The starting design was a nanobody of 114 residues directed at the flagellar protein FlgN from Phyllobacteriaceae. It sat against the target's helices and an adjoining loop, using framework residues as well as its CDR loops. All structures and outcomes here were computed rather than measured, with each effect resting on how a model rated the predicted interface.

Target sequence: MSSLDTDDRVLKVLNRLDAVLDFENTALGTDPDFDVEASNVLKSRCLYELSTLTEAVQPEQMSGRHGEMLVAIRGKLERNTAKVKAHLDAVRKVTDLLRDAAQEAEADGTYTADQFYMREVI

Starting nanobody, numbered sequentially along the chain: DVQLQESGGGLVQAGGSLRLSCAASGSLLSMKAVGWWRQAPGKEREFVARILNGRNILLADSVKGRFTISIDSAENTLALQMNRLKPEDTAVYYCFAFGDQVYWGQGTQVTVSS

Predicted starting complex, target first:
């Protein structure tokens, strides 16, 4: 495989990863129906493809041609990590609340819709 | 690989209307989500509107009542009808599709003069 073909494939995967990160970073916190799991599959696929392609590419070749894009994607990944962590922490908090409410209701013998209502956190 | 091409951008006075169109090389109805984002100079990209699973519409609060999103299945195009435009609607508008990948168009400029 020529170095030009490898460079083109790396660029395509970086563009796909960039697109997924932009999408996820915009959708988290604004779209309540956002499928984080489906988005994570797309990110993981991009990262796997990059790992495979970079076995054939020298680090300095990556830096020289793709450097500006790599820096931009690194920044988006850092922001994405923070947003995903905040999302997972919110999900964990709600899961704990629902578990505690269910345990209290079992001891008490009652359930109400209000015990399971999640207060939105933006 | 799905290709997305936006059209319909331009200059319009406040209170006016524009209709953006996005032509796709693959089926828009087969996508998990299709929609529009925008980015004003010096600002982060902002969600505008999307259709989930071909039917479930979500609009940003800032455009509710003014913007309408639809798919023309016969033409395989995604449309954004923008009415009562305001200067703060000035941005590059991007079509997107979420399917086996995330696809983006190149963007079309919308400028709303006061």
């Amino acid at each position: 495989m020529s170095s030009l073909d490898t460079d083109d494939r790396v660029l395509k995967v970086l563009n796909r990863l960039d697109a997924v990160l932009d999408f996820e970073n915009t959708a988290l916190g604004t779209d309540p129906d956002f499928d984080v799991e489906a988005s994570n599959v797309l990110k993981s696929r991009c990262l796997y493809e990059l790992s495979t392609l970079t076995e054939a590419v020298q680090p300095e070749q990556m830096s020289g041609r793709h450097g500006e894009m790599l820096v931009a994607i690194r920044g988006k990944l850092e922001r994405n990590t923070a947003k995903v962590k905040a999302h997972l922490d919110a999900v964990r908090k709600v899961t704990d609340l629902l578990r505690d409410a269910a345990q209290e209701a079992e001891a008490d013998g009652t359930y109400t819709a209000d015990q399971f209502y999640m207060r939105e956190v933006i | 690989d799905v290709q997305l091409q936006e059209s319909g951008g331009g200059l319009v006075q406040a209170g006016g209307s524009l209709r953006l169109s996005c032509a796709a090389s693959g089926s828009l109805l087969s996508m998990k989500a299709v929609g529009w984002w925008r980015q004003a100079p010096g600002k982060e990209r902002e969600f505008v509107a999307r259709i989930l699973n071909g039917r479930n519409i979500l609009l940003a609060d800032s455009v509710k009542g003014r913007f309408t999103i639809s798919i023309d299945s016969a033409e395989n195009t995604l449309a954004l009808q923008m009415n009562r435009l305001k200067p703060e609607d000035t941005a590059v508008y991007y079509c997107f599709a979420f399917g086996d990948q995330v696809y983006w168009g190149q963007g079309t400029q919308v400028t709303v003069s006061s």

The binder's W37, F96, F98 and V102 gathered around target F23, while its W104 lay against target A19 and D22. Binder K32 formed a salt bridge with target D35, R45 with D22, and R50 with D31 and D33. Each mutant was made from the best design so far, called the parent.

The first edit, F98->G in CDR3, removed a ring that packed against target F23, A38, S39 and L42. The sequence containing it was predicted to bind more loosely than the parent. No reliable pose emerged, but glycine would presumably leave that largely nonpolar patch uncovered.

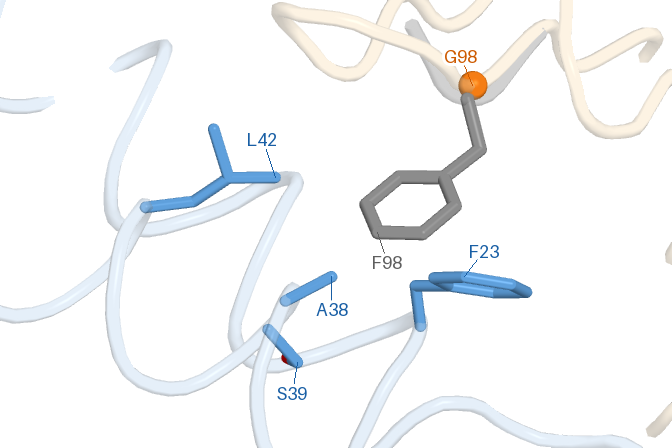
F98->G beside target F23, A38, S39 and L42, with the old side chain gray, the new one orange and target residues blue. Dashes in these pictures mark polar contacts in a single prediction; a bond that most other predictions lack is treated as absent in the text.

D100->N took the charge off a CDR3 residue that only grazed target L42 and R45. This mutant was expected to bind on par with the parent. Asparagine grazed the same residues, suggesting that the charge contributed little.

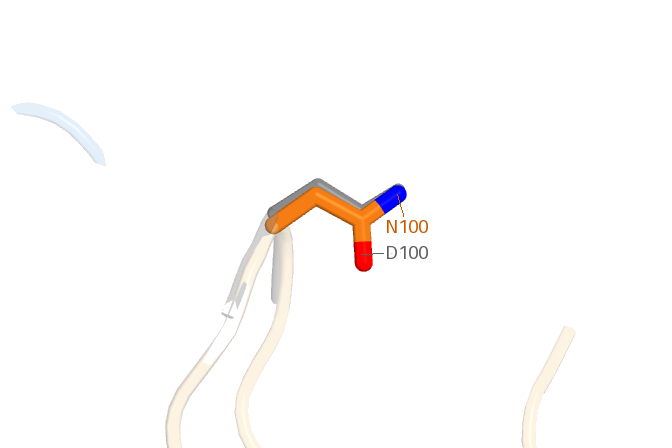
D100->N, with no target residue near enough to draw.

F98->R put a long, charged side chain in place of the ring lying on target F23, A38, S39 and L42. Introduced into this binder, it was a predicted setback. The model could not place the mutant with confidence; burying a charge against that patch would probably be costly.

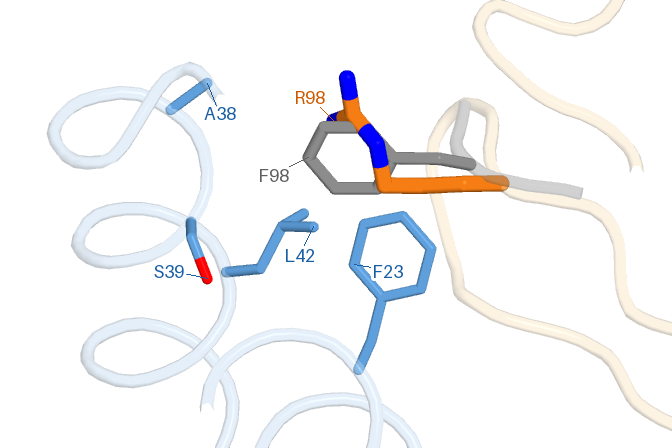
F98->R with target F23, A38, S39 and L42.

G99->S added a small side chain where CDR3 brushed target L42. The mutant's affinity was estimated to be lower than the parent's. It had no dependable pose, and so slight an original contact did not explain the loss.

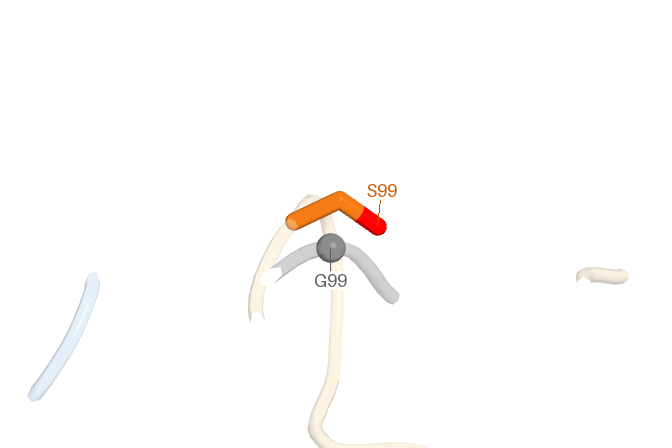
G99->S, with no target residue within drawing range.

In CDR2, R50->Y replaced the arginine that paired with target D31 and D33. The mutant probably bound worse, according to the model. Its position on the target was uncertain, but a neutral tyrosine cannot form salt bridges, and the acidic loop likely needed a positive partner.

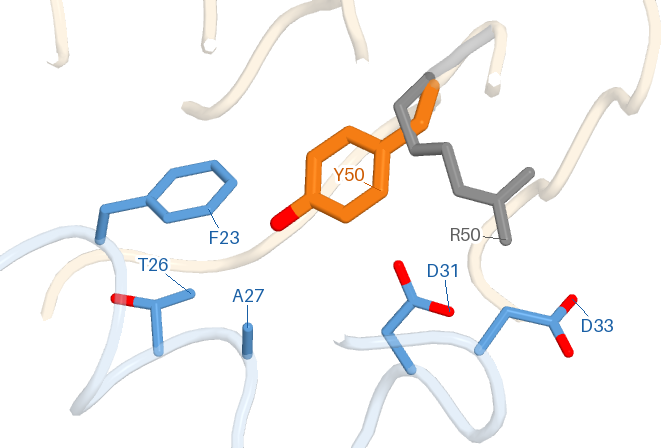
R50->Y laid onto the parent's pose, with target F23, T26, A27, D31 and D33.

The next mutant combined L52->M and V102->Q. Binder L52 had rested on target D33, and V102 on A19, V20 and F23. The pair was expected to bind less tightly than the parent. No trustworthy pose resulted. A polar glutamine may have suited the nonpolar helix face poorly, though the two edits could not be separated.

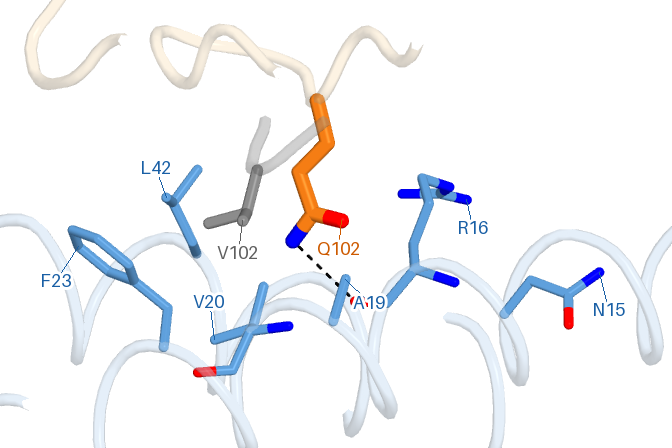
V102->Q with target N15, R16, A19, V20, F23 and L42.

F96->L and F98->Y together changed two CDR3 rings that lay on target F23, the second also reaching A38, S39 and L42. The sequence containing them was predicted to bind more tightly, and it became the parent. L96 still packed on F23, while Y98 kept only F23 and L42, and binder K32 lost its salt bridge to D35. In the framework, W37 gained a hydrogen bond to target T26, and W104 gained one to the backbone of A19 along with packing on F23. The binder seemed to have settled more snugly against the helix, though this mutant alone could not show which edit was responsible.

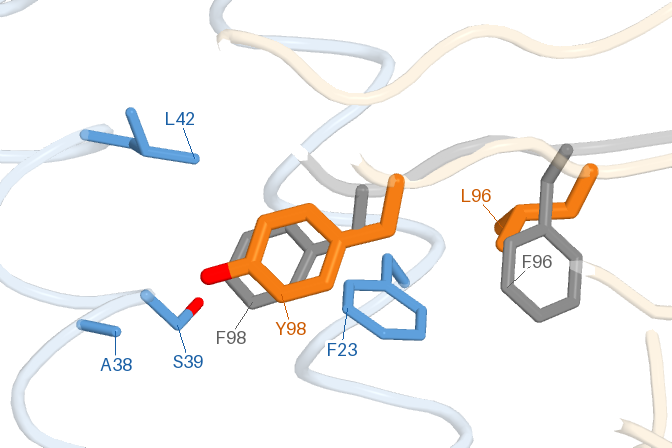
F96->L and F98->Y with target F23, A38, S39 and L42.

Y98->F then removed the hydroxyl from the ring touching target F23 and L42. Stronger binding was predicted, and this mutant became the parent. F98 again reached A38 and S39, and the salt bridge from binder K32 to D35 returned, although binder L52 eased away from D33. The hydroxyl had apparently hindered the ring's fit. Since this design differed from the start only by F96->L, the leucine could now be credited with the gain.

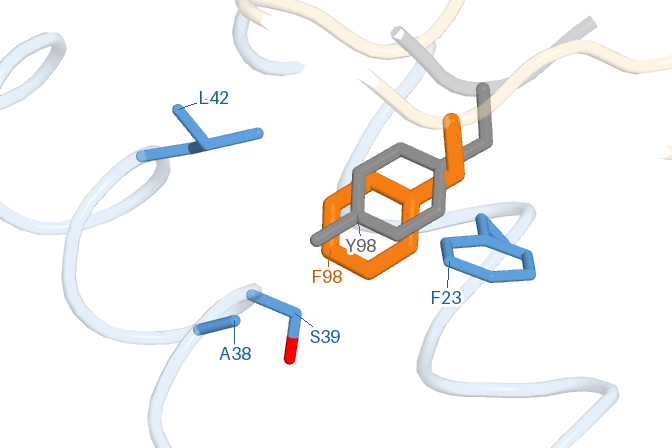
Y98->F with target F23, A38, S39 and L42.

R50->Y was tried on the new parent, where the arginine still paired with target D31 and D33. Here it was a large predicted setback. Again no pose was reliable, suggesting that a better fit on the helix could not replace the charge pairing at the loop.

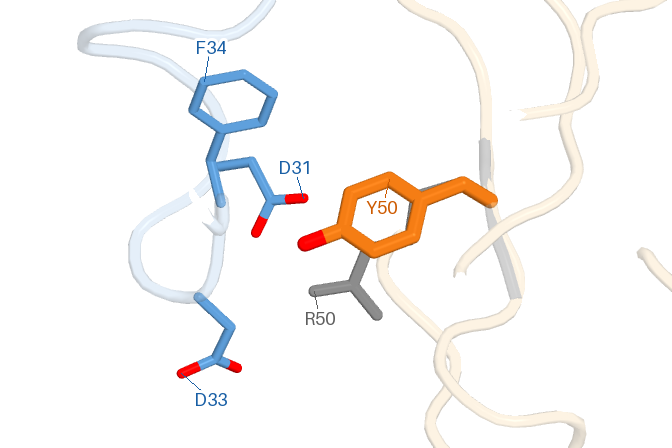
R50->Y laid onto the parent's pose, with target D31, D33 and F34.

R50->K and F98->N together altered the arginine bridging to target D31 and D33 and the ring covering F23, A38, S39 and L42. The estimated affinity fell far below the parent's. K50 reached only D31, and N98 only F23. Binder Q101 gained a hydrogen bond to target R16, but W37 lost its bond to T26, and binder F47 and L58 came away from T30 and D31. Either edit could have contributed, although a small polar residue seemed a poor substitute for the ring.

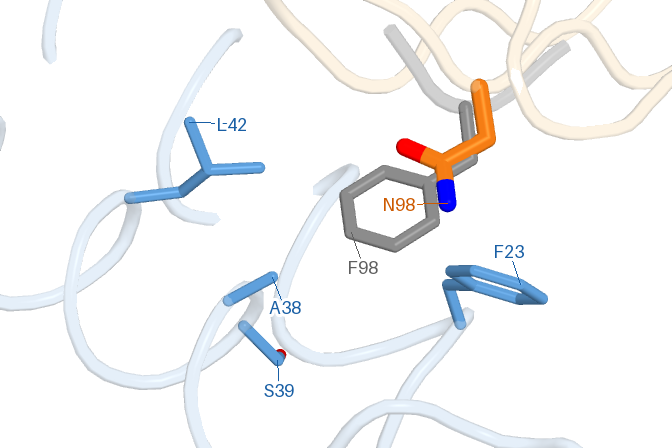
F98->N with target F23, A38, S39 and L42.

Q101->M replaced a CDR3 glutamine lying against target R16. The model suggested about equal binding, and the parent was kept. Methionine lay against R16 too, so the contact probably depended little on the amide.

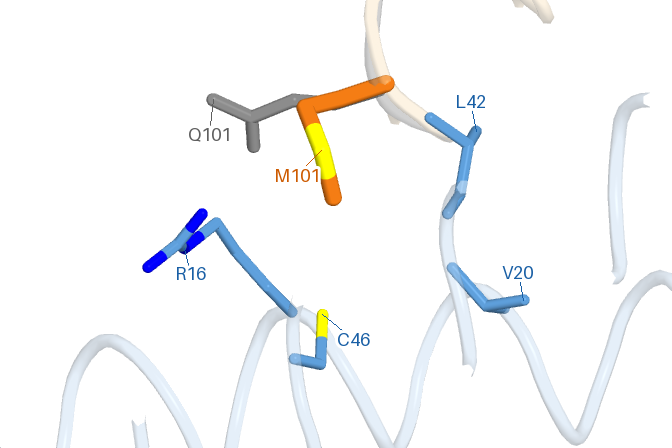
Q101->M with target R16, V20, L42 and C46.

F98->P exchanged the ring on target F23, A38, S39 and L42 for a short, rigid residue. The mutant was expected to bind far less tightly than the parent. It could not be placed confidently. Proline lacks the reach to cover the patch and may also have bent CDR3 unfavorably.

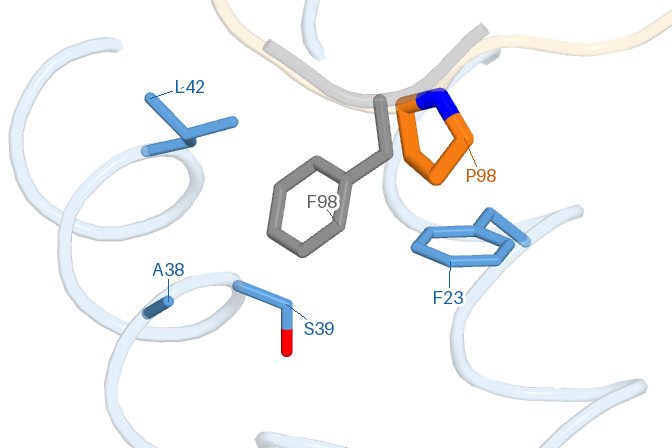
F98->P laid onto the parent's pose, with target F23, A38, S39 and L42.

D100->H changed the aspartate that skimmed target L42. The sequence containing it was predicted to bind with unchanged tightness. Histidine skimmed L42 and R45, and binder F47 lost its packing on T30. Position 100 appeared too peripheral to matter much.

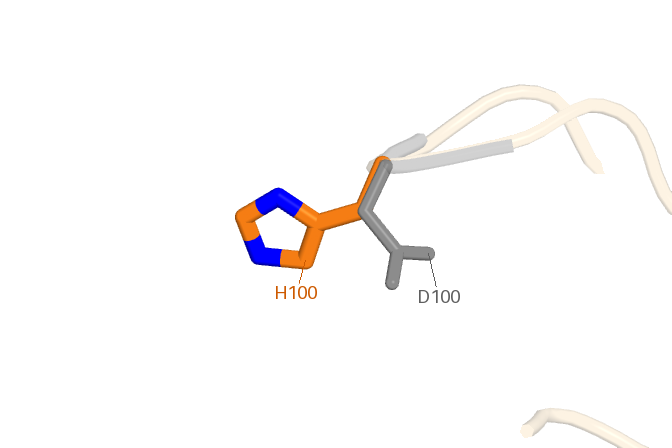
D100->H, with no target residue close enough to show.

F98->W and V102->A enlarged the ring on target F23, A38, S39 and L42 while trimming the valine on A19, V20 and F23. Much weaker binding was predicted. W98 added target F34 to its contacts, A102 no longer reached F23, and the pose shifted. Binder A33 met F23 and F47 moved from T30 to T26, while R50 lost D33 and W104 lost its hydrogen bond to A19. The new contacts seemed to come at the expense of the overall fit, though neither edit could be blamed alone.

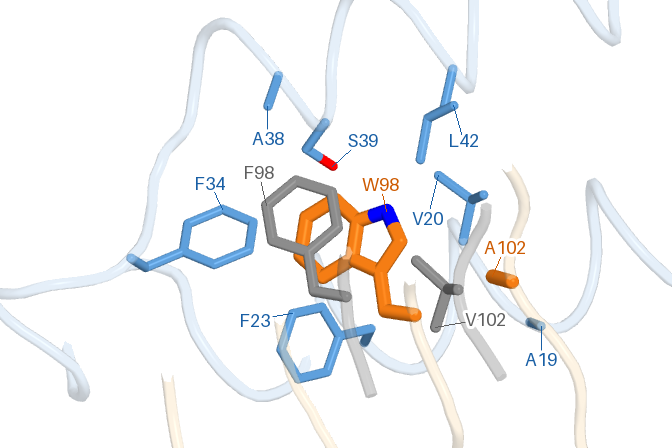
F98->W and V102->A with target A19, V20, F23, F34, A38, S39 and L42.

G99->S was revisited on this parent, whose glycine lightly touched target L42. This time it was a neutral change in the prediction. Serine made no lasting contact, and binder K32 lost its salt bridge to D35. The edit's effect apparently depended on the surrounding sequence, but it helped in neither setting.

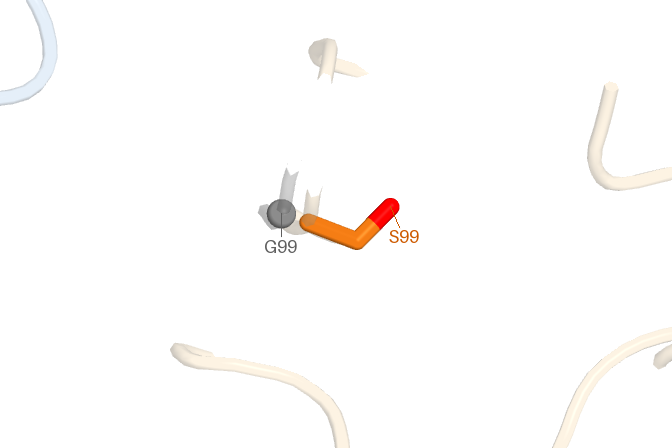
G99->S, with no target residue near enough to appear.

L96->Y put a ring in place of the leucine packing on target F23. The mutant's affinity was estimated to be far lower than the parent's. Y96 still touched F23 and binder L52 regained D33, but W37 lost its hydrogen bond to T26 and F47 left T30. With either phenylalanine or tyrosine at 96 that hydrogen bond was absent, suggesting that a ring here kept the framework from seating closely.

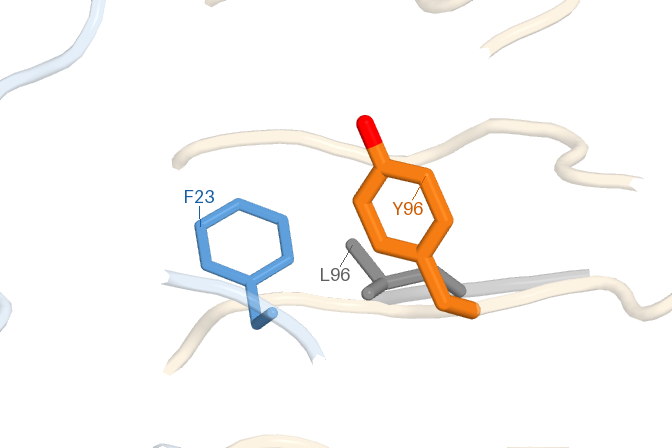
L96->Y with target F23.

L52->Y and D100->E changed two residues with only glancing contacts, to target D33 and L42 respectively. The computed result was probably worse binding. Y52 packed on D33 and F34, E100 stayed marginal, binder Q101 gained a hydrogen bond to R16, and F47 lost T30. These contacts did not clearly explain the decline, though the earlier tolerance at 100 made the tyrosine the likelier cause.

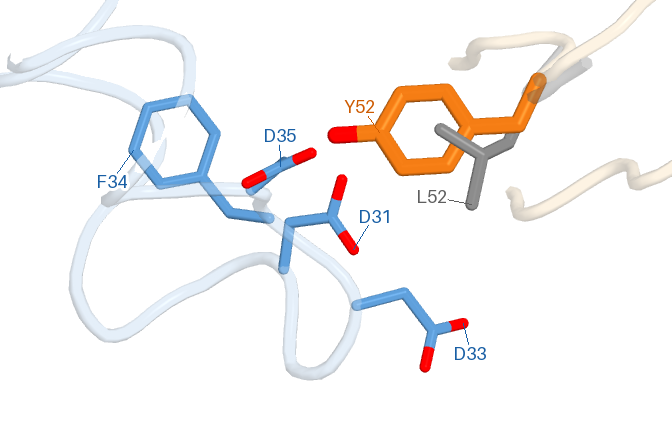
L52->Y with target D31, D33, F34 and D35.

L52->K put a positive side chain at the CDR2 position that just reached target D33. The mutant was expected to bind more tightly, and it became the parent. K52 formed a hydrogen bond to the backbone of D33, while the salt bridges from binder K32 to D35 and from R50 to D33 disappeared. A flexible, positive hydrogen bond donor plausibly suited the acidic loop better than leucine, although the contacts alone did not explain the net gain.

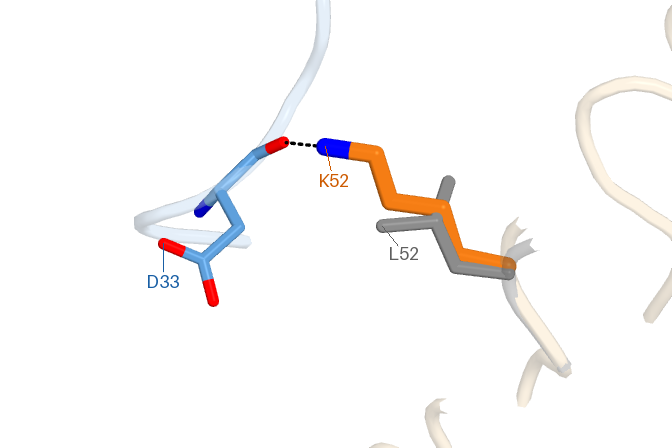
L52->K with target D33.

D100->E lengthened the acidic side chain at the fringe of target L42 and R45. The sequence containing it was predicted to bind as tightly as the parent, which was retained. Glutamate only brushed L42, adding to the suspicion that tyrosine had caused the loss when this edit accompanied L52->Y.

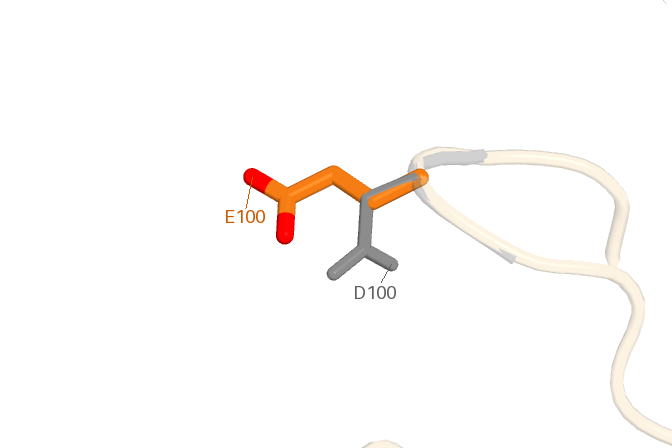
D100->E, with no target residue close enough to draw.

The best design overall carried F96->L and L52->K. It was predicted to bind far better than the start, with moderate confidence in the modelled interface.

Final nanobody: DVQLQESGGGLVQAGGSLRLSCAASGSLLSMKAVGWWRQAPGKEREFVARIKNGRNILLADSVKGRFTISIDSAENTLALQMNRLKPEDTAVYYCLAFGDQVYWGQGTQVTVSS

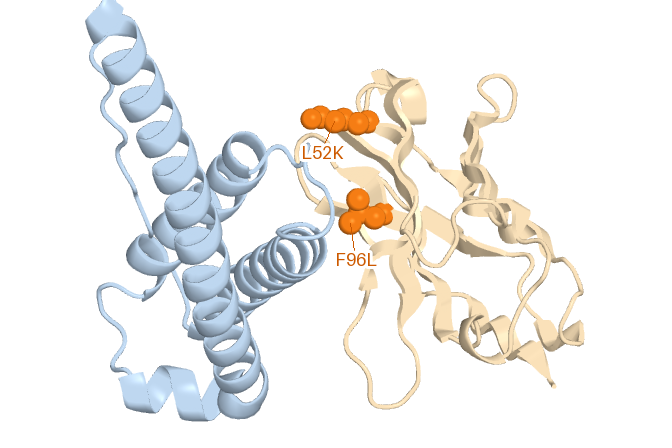
The whole final complex, with the target pale blue, the binder pale orange and the side chains that differ from the start as orange spheres.

On this target, the predictions favored a close nonpolar fit around F23. Binder position 98 did best with phenylalanine, spanning target F23, A38, S39 and L42; glycine, proline, arginine and tyrosine all did worse, as did mutants carrying asparagine or tryptophan alongside another edit. Position 96 favored leucine over an aromatic ring, apparently letting framework W37 and W104 hydrogen bond to target T26 and the backbone of A19. Valine at 102 seemed worth keeping against target A19, V20 and F23, although it was only changed in paired edits.

At the target's acidic loop, the predictions favored positive side chains: arginine at binder position 50 for D31, and lysine at 52 for the backbone of D33. They argued against tyrosine at 50 and, less certainly, at 52. Positions 100 and 101 tolerated the replacements tried without gaining from them, and nothing favored replacing the glycine at 99.